Side-chain replacements in an antibody Fv against a muconolactone isomerase domain-containing protein

The target is a muconolactone isomerase domain-containing protein from Pseudomonadota.

Target sequence: MEFLVRLEFAFPDEETKNAIVAAERDAGNALQEQGVLLRIWRDPGQPANWTLWKAADATEFHTIFSGLPAFPYFRNVRIHPLASHPIDPGHQV

Starting Fv, numbered sequentially along each chain: VH: QVQLKESGPDLVQPSQTLSLTCTVSGFSLTDYGVHWVRQPPGKGLEWVGTLTATGKTHYNSALKSRLSISRDTSKNQVFLKLSSLETEDTAMYYCTRRVFGKNFTDLEDYWGQGTSVTVSS VL: DIQMTQTTSSLSASLGDRVTFSCRASQDIGKSLNWYQQKPDGTVKLLIFYSSKLESGVPSRFSGSGSGTDYSLTIANLEQEDFATYFCQQTVSYPFTFGSGTKLEIK

Modelled complex:
């Protein structure tokens, strides 16, 4: 099951930002290695990104997503569960 | 019972291409990525590259021009090819897998036993 | 690239001792630091991840600490099996660099 996410982030200070971004990058790299984080894009001109995720269901997605180091600093999170489409049956796995 | 096992030639000549295989069991290459790490004799560990579950590669910049990492998911194999070999490429070569648990509280880390490669004329 | 520095190449200690290994990163790595044990036969095992989290199956006499750029591994009550080489690694960004290692030798 795929999830398209847009989120914003706000950090209270630069020291917190630097430490959390390092940890979040580690988590993001590991999730990409596991095929859980499929794609990530910056949202141009905003402290925001778009991400495409793979998980078995919404509960598993929530467990992974809420465990991210930056989760306490996420703002305006929008999550769109996606169904597969016959025109694009080959998700990269 | 996740396992990774490296195999390939133990002696190769300079200027040739090294071809190593990491054979995995207990997991699918479409679910988890694999890392290659090497260790020259008497020296420290050096990360060589990563192949992700979706087939994306990341290479150590010092090796990138000579390095290719690929896979055959149906055979549970990851391949490392290192061209234009130099004596400095003599090392123990390992393949590894790391996986965070669902809530990032556990890390499952597995290493192969390593395969020794000597580059000598 | 992020450099990882282990300035001590070897330590000597006796059974039952407490030892501490040090590791420094060239920039803030947000506790994204692993500690590995390499035994003389070349086998490598993860001990600690995320600076202080103990890997499953690793004895509780191992502990890790640190944040920012300074990290340490401590082994309390040394046992025969603990005489090995210890490496730190940052996992923030590619290349995932290792320290040069510290060899623990029996005295």
């Amino acid at each position: 099951m795929e999830f398209l996410v847009r989120l914003e982030f706000a950090f209270p200070d630069e020291e917190t930002k630097n430490a959390i971004v390092a940890a979040e990058r580690d988590a993001g790299n590991a999730l990409q290695e596991q095929g859980v984080l499929l794609r990530i894009w910056r949202d141009p001109g905003q402290p925001a990104n778009w991400t495409l995720w793979k998980a078995a269901d919404a509960t598993e997605f929530h467990t992974i997503f809420s465990g991210l180091p930056a989760f306490p600093y996420f703002r305006n999170v929008r999550i769109h569960p996606l169904a597969s489409h016959p025109i694009d049956p080959g998700h990269q796995v | 019972q996740v396992q990774l096992k490296e195999s390939g030639p133990d002696l190769v000549q300079p200027s040739q291409t090294l071809s190593l295989t990491c054979t995995v069991s207990g997991f699918s290459l479409t679910d988890y990525g694999v890392h290659w790490v090497r260790q020259p004799p008497g020296k420290g560990l050096e990360w060589v590259g990563t192949l992700t579950a979706t087939g994306k590669t990341h290479y150590n910049s010092a090796l990138k021009s000579r390095l290719s990492i690929s896979r055959d998911t149906s055979k549970n194999q990851v391949f490392l090819k290192l061209s234009s070999l130099e004596t400095e490429d003599t090392a123990m070569y390992y393949c590894t897998r790391r996986v965070f648990g669902k809530n990032f509280t556990d890390l499952e880390d597995y290493w192969g036993q390593g395969t020794s490669v000597t580059v000598s004329s | 690239d992020i450099q990882m520095t282990q300035t001590t190449s070897s330590l000597s200690a006796s059974l039952g001792d407490r030892v501490t290994f040090s590791c420094r990163a060239s920039q803030d790595i947000g506790k994204s630091l692993n500690w590995y044990q390499q035994k003389p036969d070349g086998t490598v095992k993860l001990l600690i991840f995320y600076s202080s989290k103990l890997e499953s199956g690793v004895p509780s006499r191992f502990s890790g600490s640190g944040s920012g750029t300074d990290y340490s591994l401590t082994i309390a009550n040394l046992e025969q099996e603990d005489f090995a080489t210890y490496f730190c690694q940052q996992t923030v960004s590619y290349p995932f660099t290792f320290g040069s290692g510290t060899k623990l030798e029996i005295k």

All structures and binding outcomes here are computational predictions, and none was measured experimentally.

The first mutant, heavy-chain p.Tyr32Leu, ranks about level with the starting design, which remains the running best. In CDR-H1, the tyrosine only grazes target Glu33 and Gln34, while leucine rests against Gln34. That closer contact brings no evident benefit.

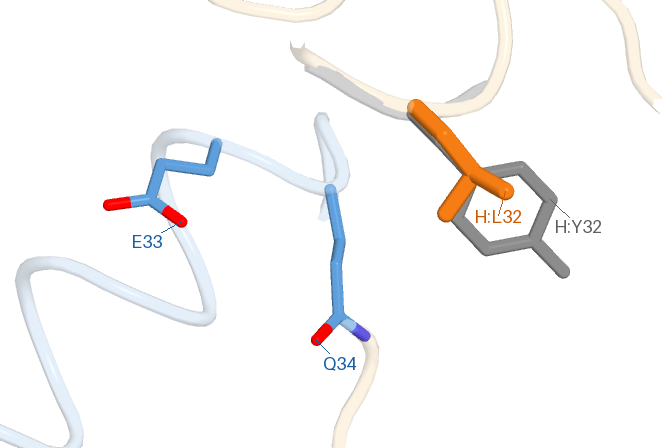
Heavy-chain p.Tyr32Leu beside target Glu33 and Gln34, with the old side chain gray, the new one orange and target residues blue. The close-ups each come from a single predicted structure, whose polar contacts are dashed; some don't hold up in repeat predictions, and the text doesn't count them.

Heavy-chain p.Arg98Lys, in CDR-H3, ranks far worse. Arginine forms salt bridges to target Asp26 and Glu33, whereas lysine holds no lasting contact, and heavy-chain Thr52 also leaves target Gln32. Positive charge alone seems insufficient: spanning both carboxylates probably takes arginine's longer reach and broad guanidinium group.

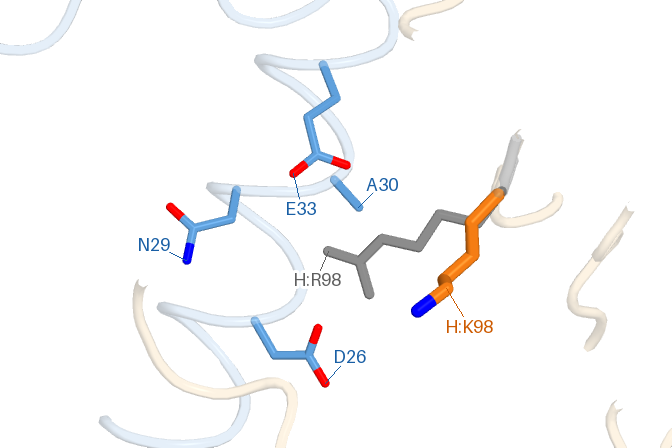
Heavy-chain p.Arg98Lys with target Asp26, Asn29, Ala30 and Glu33.

Combining heavy-chain p.Phe104His with light-chain p.Tyr94Asp also ranks far worse. Originally, the phenylalanine lies against target Ala27, Leu31, Gly67 and Leu68, and the tyrosine covers target Asn29 and hydrogen-bonds to Glu33. The mutant cannot be placed reliably. A polar ring on a nonpolar patch and an acid near Glu33 are both plausible causes.

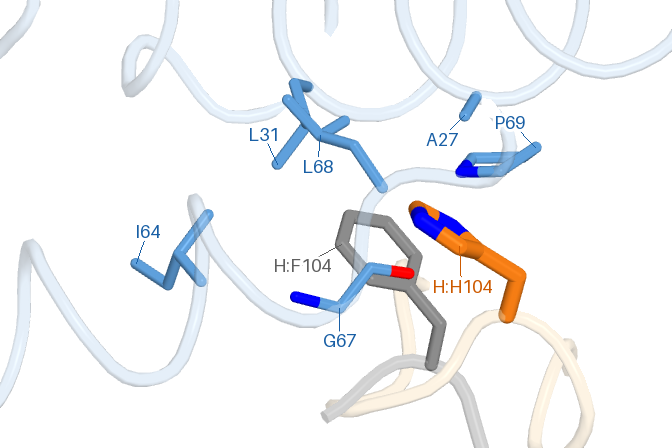
Heavy-chain p.Phe104His with target Ala27, Leu31, Gly67 and Leu68.

With light-chain p.Gly30Leu and p.Ser93Val, the design ranks far worse. Gly30 in CDR-L1 skims target Ala19, Ala22 and Ala23, and Ser93 in CDR-L3 skims target Arg25 and Asn29. No trustworthy binding geometry emerges for the mutant. Leucine may crowd the helix, but valine's share is unknown.

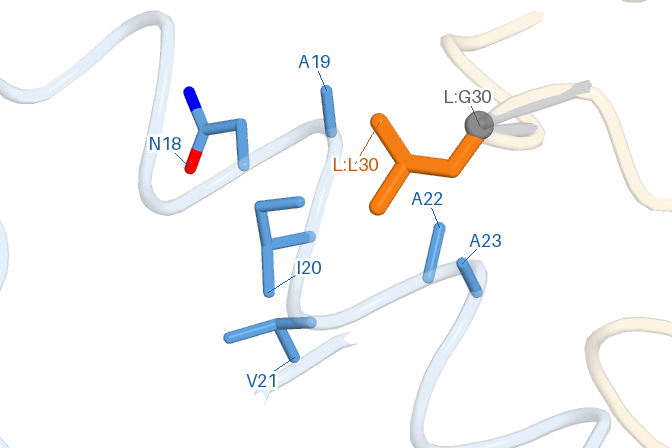
Light-chain p.Gly30Leu, overlaid on the earlier pose, with target Ala19, Ala22 and Ala23.

Heavy-chain p.Asn103His together with light-chain p.Thr91Lys ranks worse. Heavy-chain residue 103 stays at the fringe of target Thr63. Light-chain Lys91 gives up threonine's hydrogen bond to target Asp26 and merely brushes Asp26 and Asn29, although light-chain Phe96 gains contact with Asn29. The lost bond may matter, but neither replacement is isolated.

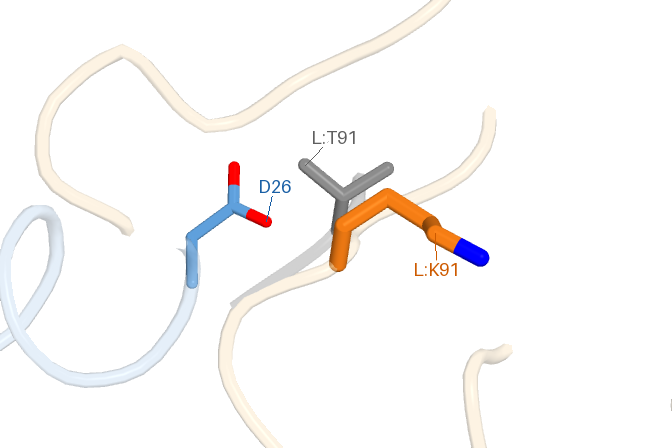
Light-chain p.Thr91Lys with target Asp26.

The mutant heavy-chain p.Thr54Val, in CDR-H2, ranks worse. Both side chains make only glancing contact with target Gly35 and Leu38, and light-chain Phe96 again meets target Asn29. Exchanging a hydroxyl for a methyl evidently costs something that these contacts do not explain.

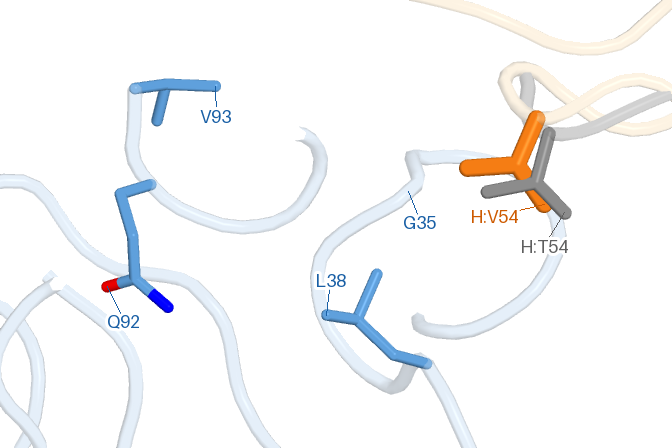
Heavy-chain p.Thr54Val with target Gly35, Leu38, Gln92 and Val93.

Pairing heavy-chain p.Thr54Ser with light-chain p.Thr91Lys ranks worse too. The Fv shifts: the serine now touches target Ala22 and hydrogen-bonds to Asp26, while the lysine forms a salt bridge with target Glu33. Heavy-chain Thr50 and Arg98 lose Glu33, and light-chain Val92 loses its backbone bond to target Asn29. The new contacts apparently fail to repay those they displace.

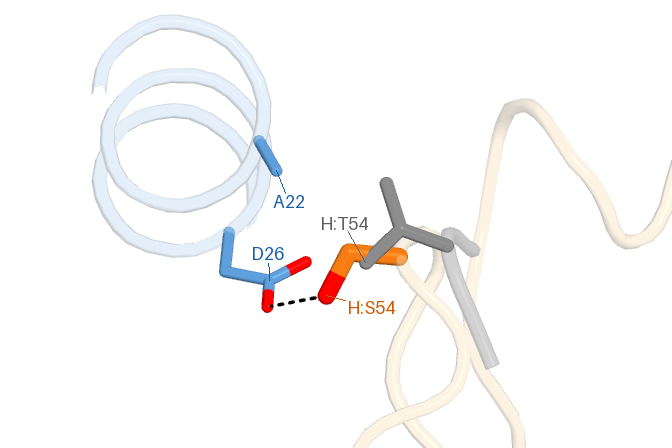
Heavy-chain p.Thr54Ser with target Ala22 and Asp26, the old binder overlaid on the new pose.

Light-chain p.Ser93Asp ranks better and becomes the running best. Where serine hardly reached target Arg25 and Asn29, aspartate lies against Arg25, forms a salt bridge with it and hydrogen-bonds to Asn29. Light-chain Asp28 also gains contact with target Ala19, and light-chain Val92 gains a backbone-to-backbone bond with target Asp26. The carboxylate likely satisfies an available positive charge and steadies the neighboring loops.

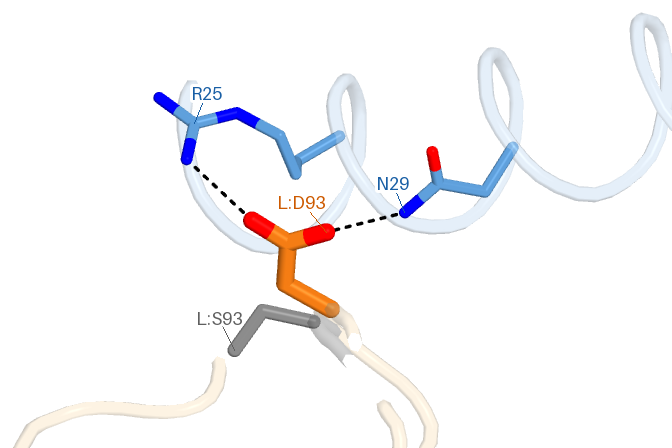
Light-chain p.Ser93Asp with target Arg25 and Asn29.

Light-chain p.Glu55His leaves the ranking essentially unchanged and is not kept. Neither side chain at this CDR-L2 position stays in contact with the target, which fits the neutral result.

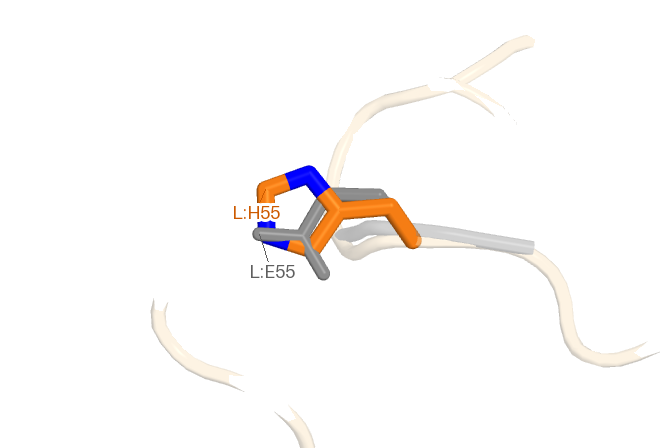
Light-chain p.Glu55His, with no target residue near enough to draw.

The replacement light-chain p.Ser32Ala ranks worse. Alanine still touches target Asp26 but lacks the hydroxyl that hydrogen-bonded to it. Light-chain Val92 loses its backbone bond to Asp26, light-chain Asp93 no longer nestles against target Arg25, and heavy-chain Thr50 leaves target Glu33. New contacts from light-chain Thr91 and Phe96 to target Asn29 do not compensate, suggesting that this hydroxyl supports a wider network.

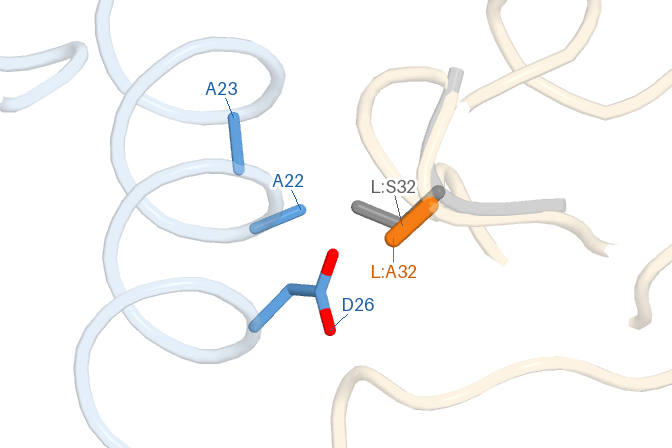
Light-chain p.Ser32Ala with target Ala22, Ala23 and Asp26.

Heavy-chain p.Thr52Asp plus light-chain p.Ser32Ala ranks far worse than the running best. The serine's bond to target Asp26 disappears again, and light-chain Asp28, Val92 and Asp93 lose contacts. Heavy-chain Thr52 touched target Gln32 and Glu33, but aspartate retains only Glu33. Since the drop exceeds that for alanine alone, the aspartate probably adds a penalty through repulsion from Glu33.

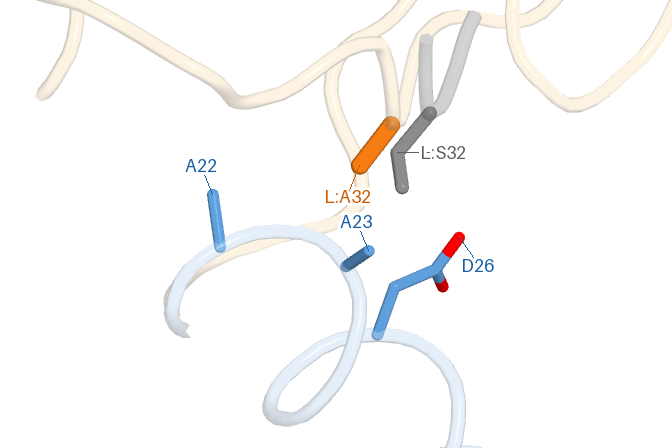
Light-chain p.Ser32Ala with target Ala22, Ala23 and Asp26.

A mutant carrying light-chain p.Gly30Asp and p.Tyr50Phe ranks far worse. The old residues touch the target only lightly, whereas aspartate settles against target Ala19 and phenylalanine against Ala23. However, light-chain Asp28 loses Ala19, and heavy-chain Lys102 loses a salt bridge to target Glu60. Both mutants that enlarge light-chain Gly30 fare badly, hinting at limited room, though each includes another replacement.

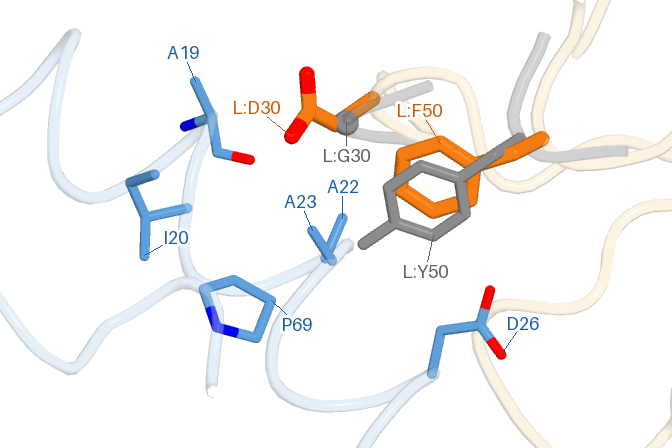
Light-chain p.Gly30Asp and p.Tyr50Phe with target Ala19, Ala22, Ala23 and Asp26.

Heavy-chain p.Arg98His with light-chain p.Asp28Met ranks far worse. It removes the arginine bridging target Asp26 and Glu33 and the aspartate resting on target Asn18 and Ala19, leaving the complex's arrangement uncertain. Short and mostly uncharged, histidine is an unlikely stand-in for arginine, although methionine may contribute.

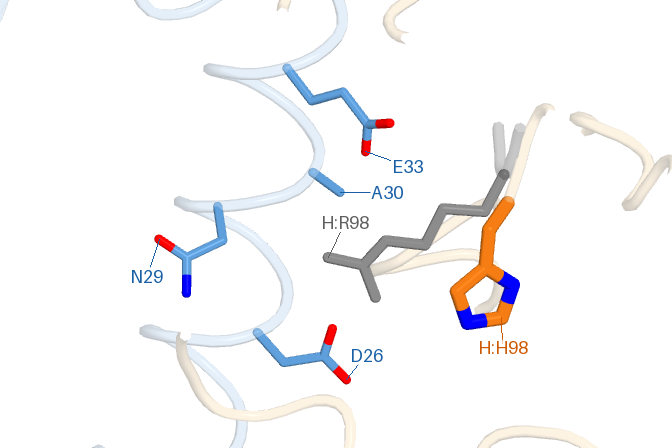
Heavy-chain p.Arg98His with target Asp26, Asn29, Ala30 and Glu33.

When heavy-chain p.Thr50Lys accompanies light-chain p.Asp93Tyr, the mutant ranks worse. Lysine adds a salt bridge to threonine's contact with target Glu33. Tyrosine still leans on target Arg25 but forfeits the salt bridge and the hydrogen bond to target Asn29, while light-chain Asp28, Val92 and Tyr94 also lose contacts. These losses plausibly outweigh any gain from lysine.

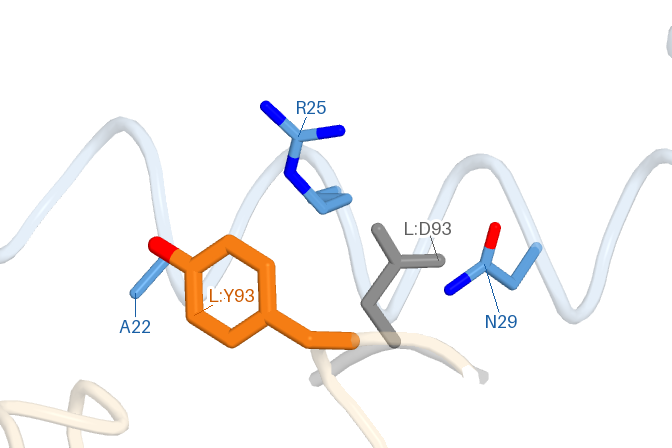
Light-chain p.Asp93Tyr with target Ala22, Arg25 and Asn29.

Heavy-chain p.Arg98Leu ranks far worse. Leucine cannot form arginine's salt bridges to target Asp26 and Glu33, and the mutant finds no dependable placement. Alongside lysine and histidine, this points to a need for both arginine's charge and its shape.

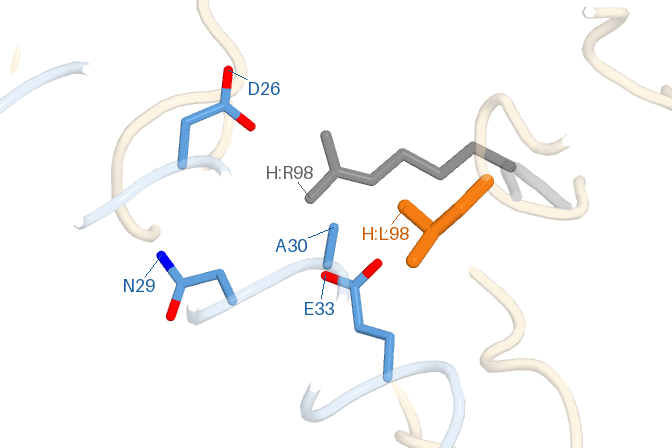
Heavy-chain p.Arg98Leu, overlaid on the earlier pose, with target Asp26, Asn29, Ala30 and Glu33.

Heavy-chain p.Gly55Glu and p.His58Lys, both in CDR-H2, together rank better and join the running best. Residue 55 makes no persistent target contact before or after, and lysine hydrogen-bonds to target Gln32 just as histidine did. These contacts do not explain the gain, and neither replacement can be credited alone.

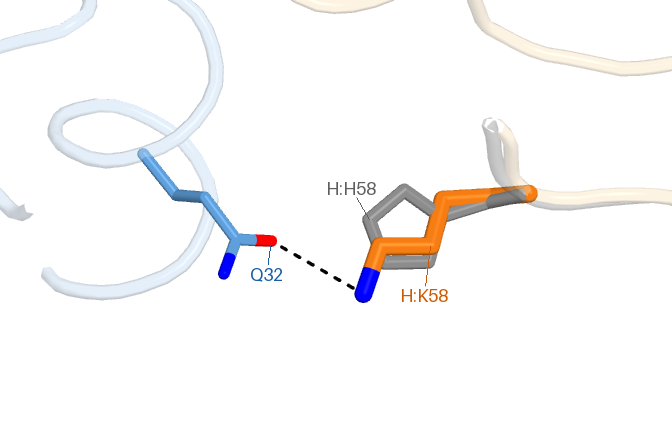
Heavy-chain p.His58Lys with target Gln32.

The overall best design therefore carries light-chain p.Ser93Asp and heavy-chain p.Gly55Glu and p.His58Lys. It ranks far better than the start, with a confidently predicted interface.

Final Fv: VH: QVQLKESGPDLVQPSQTLSLTCTVSGFSLTDYGVHWVRQPPGKGLEWVGTLTATEKTKYNSALKSRLSISRDTSKNQVFLKLSSLETEDTAMYYCTRRVFGKNFTDLEDYWGQGTSVTVSS VL: DIQMTQTTSSLSASLGDRVTFSCRASQDIGKSLNWYQQKPDGTVKLLIFYSSKLESGVPSRFSGSGSGTDYSLTIANLEQEDFATYFCQQTVDYPFTFGSGTKLEIK

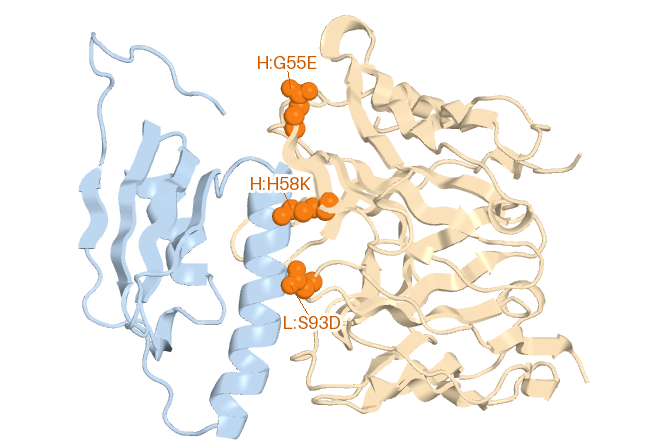
The final complex, with the target pale blue, the binder pale orange and side chains that differ from the start as orange spheres.

Against this target, the predictions favor a binder organized around the helical acids Asp26 and Glu33, with heavy-chain Arg98 bridging both. Hydroxyl-bearing side chains suit their surroundings: light-chain Ser32 and Thr91 bond to Asp26, and light-chain Tyr94 to Glu33. That glutamate also meets heavy-chain His35 and, through its backbone, heavy-chain Gly33 and Ala53.

Target Arg25 and Asn29 favor aspartate at light-chain 93, the only replacement that improves the ranking on its own. Target Gln32 takes a hydrogen-bonding partner at heavy-chain 58, preferably lysine accompanied by heavy-chain Glu55. Heavy-chain Phe100 and Phe104 supply nonpolar cover for target Ala30 and the patch around Leu31 and Leu68, although neither is tested alone.

The predictions argue against replacing heavy-chain Arg98, removing the hydroxyl of light-chain Ser32 or heavy-chain Thr54, and placing an acid beside target Glu33. More tentatively, they discourage enlarging light-chain Gly30 or putting lysine at light-chain 91. A new contact appears most useful when it leaves the network around target Asp26 and Glu33 intact.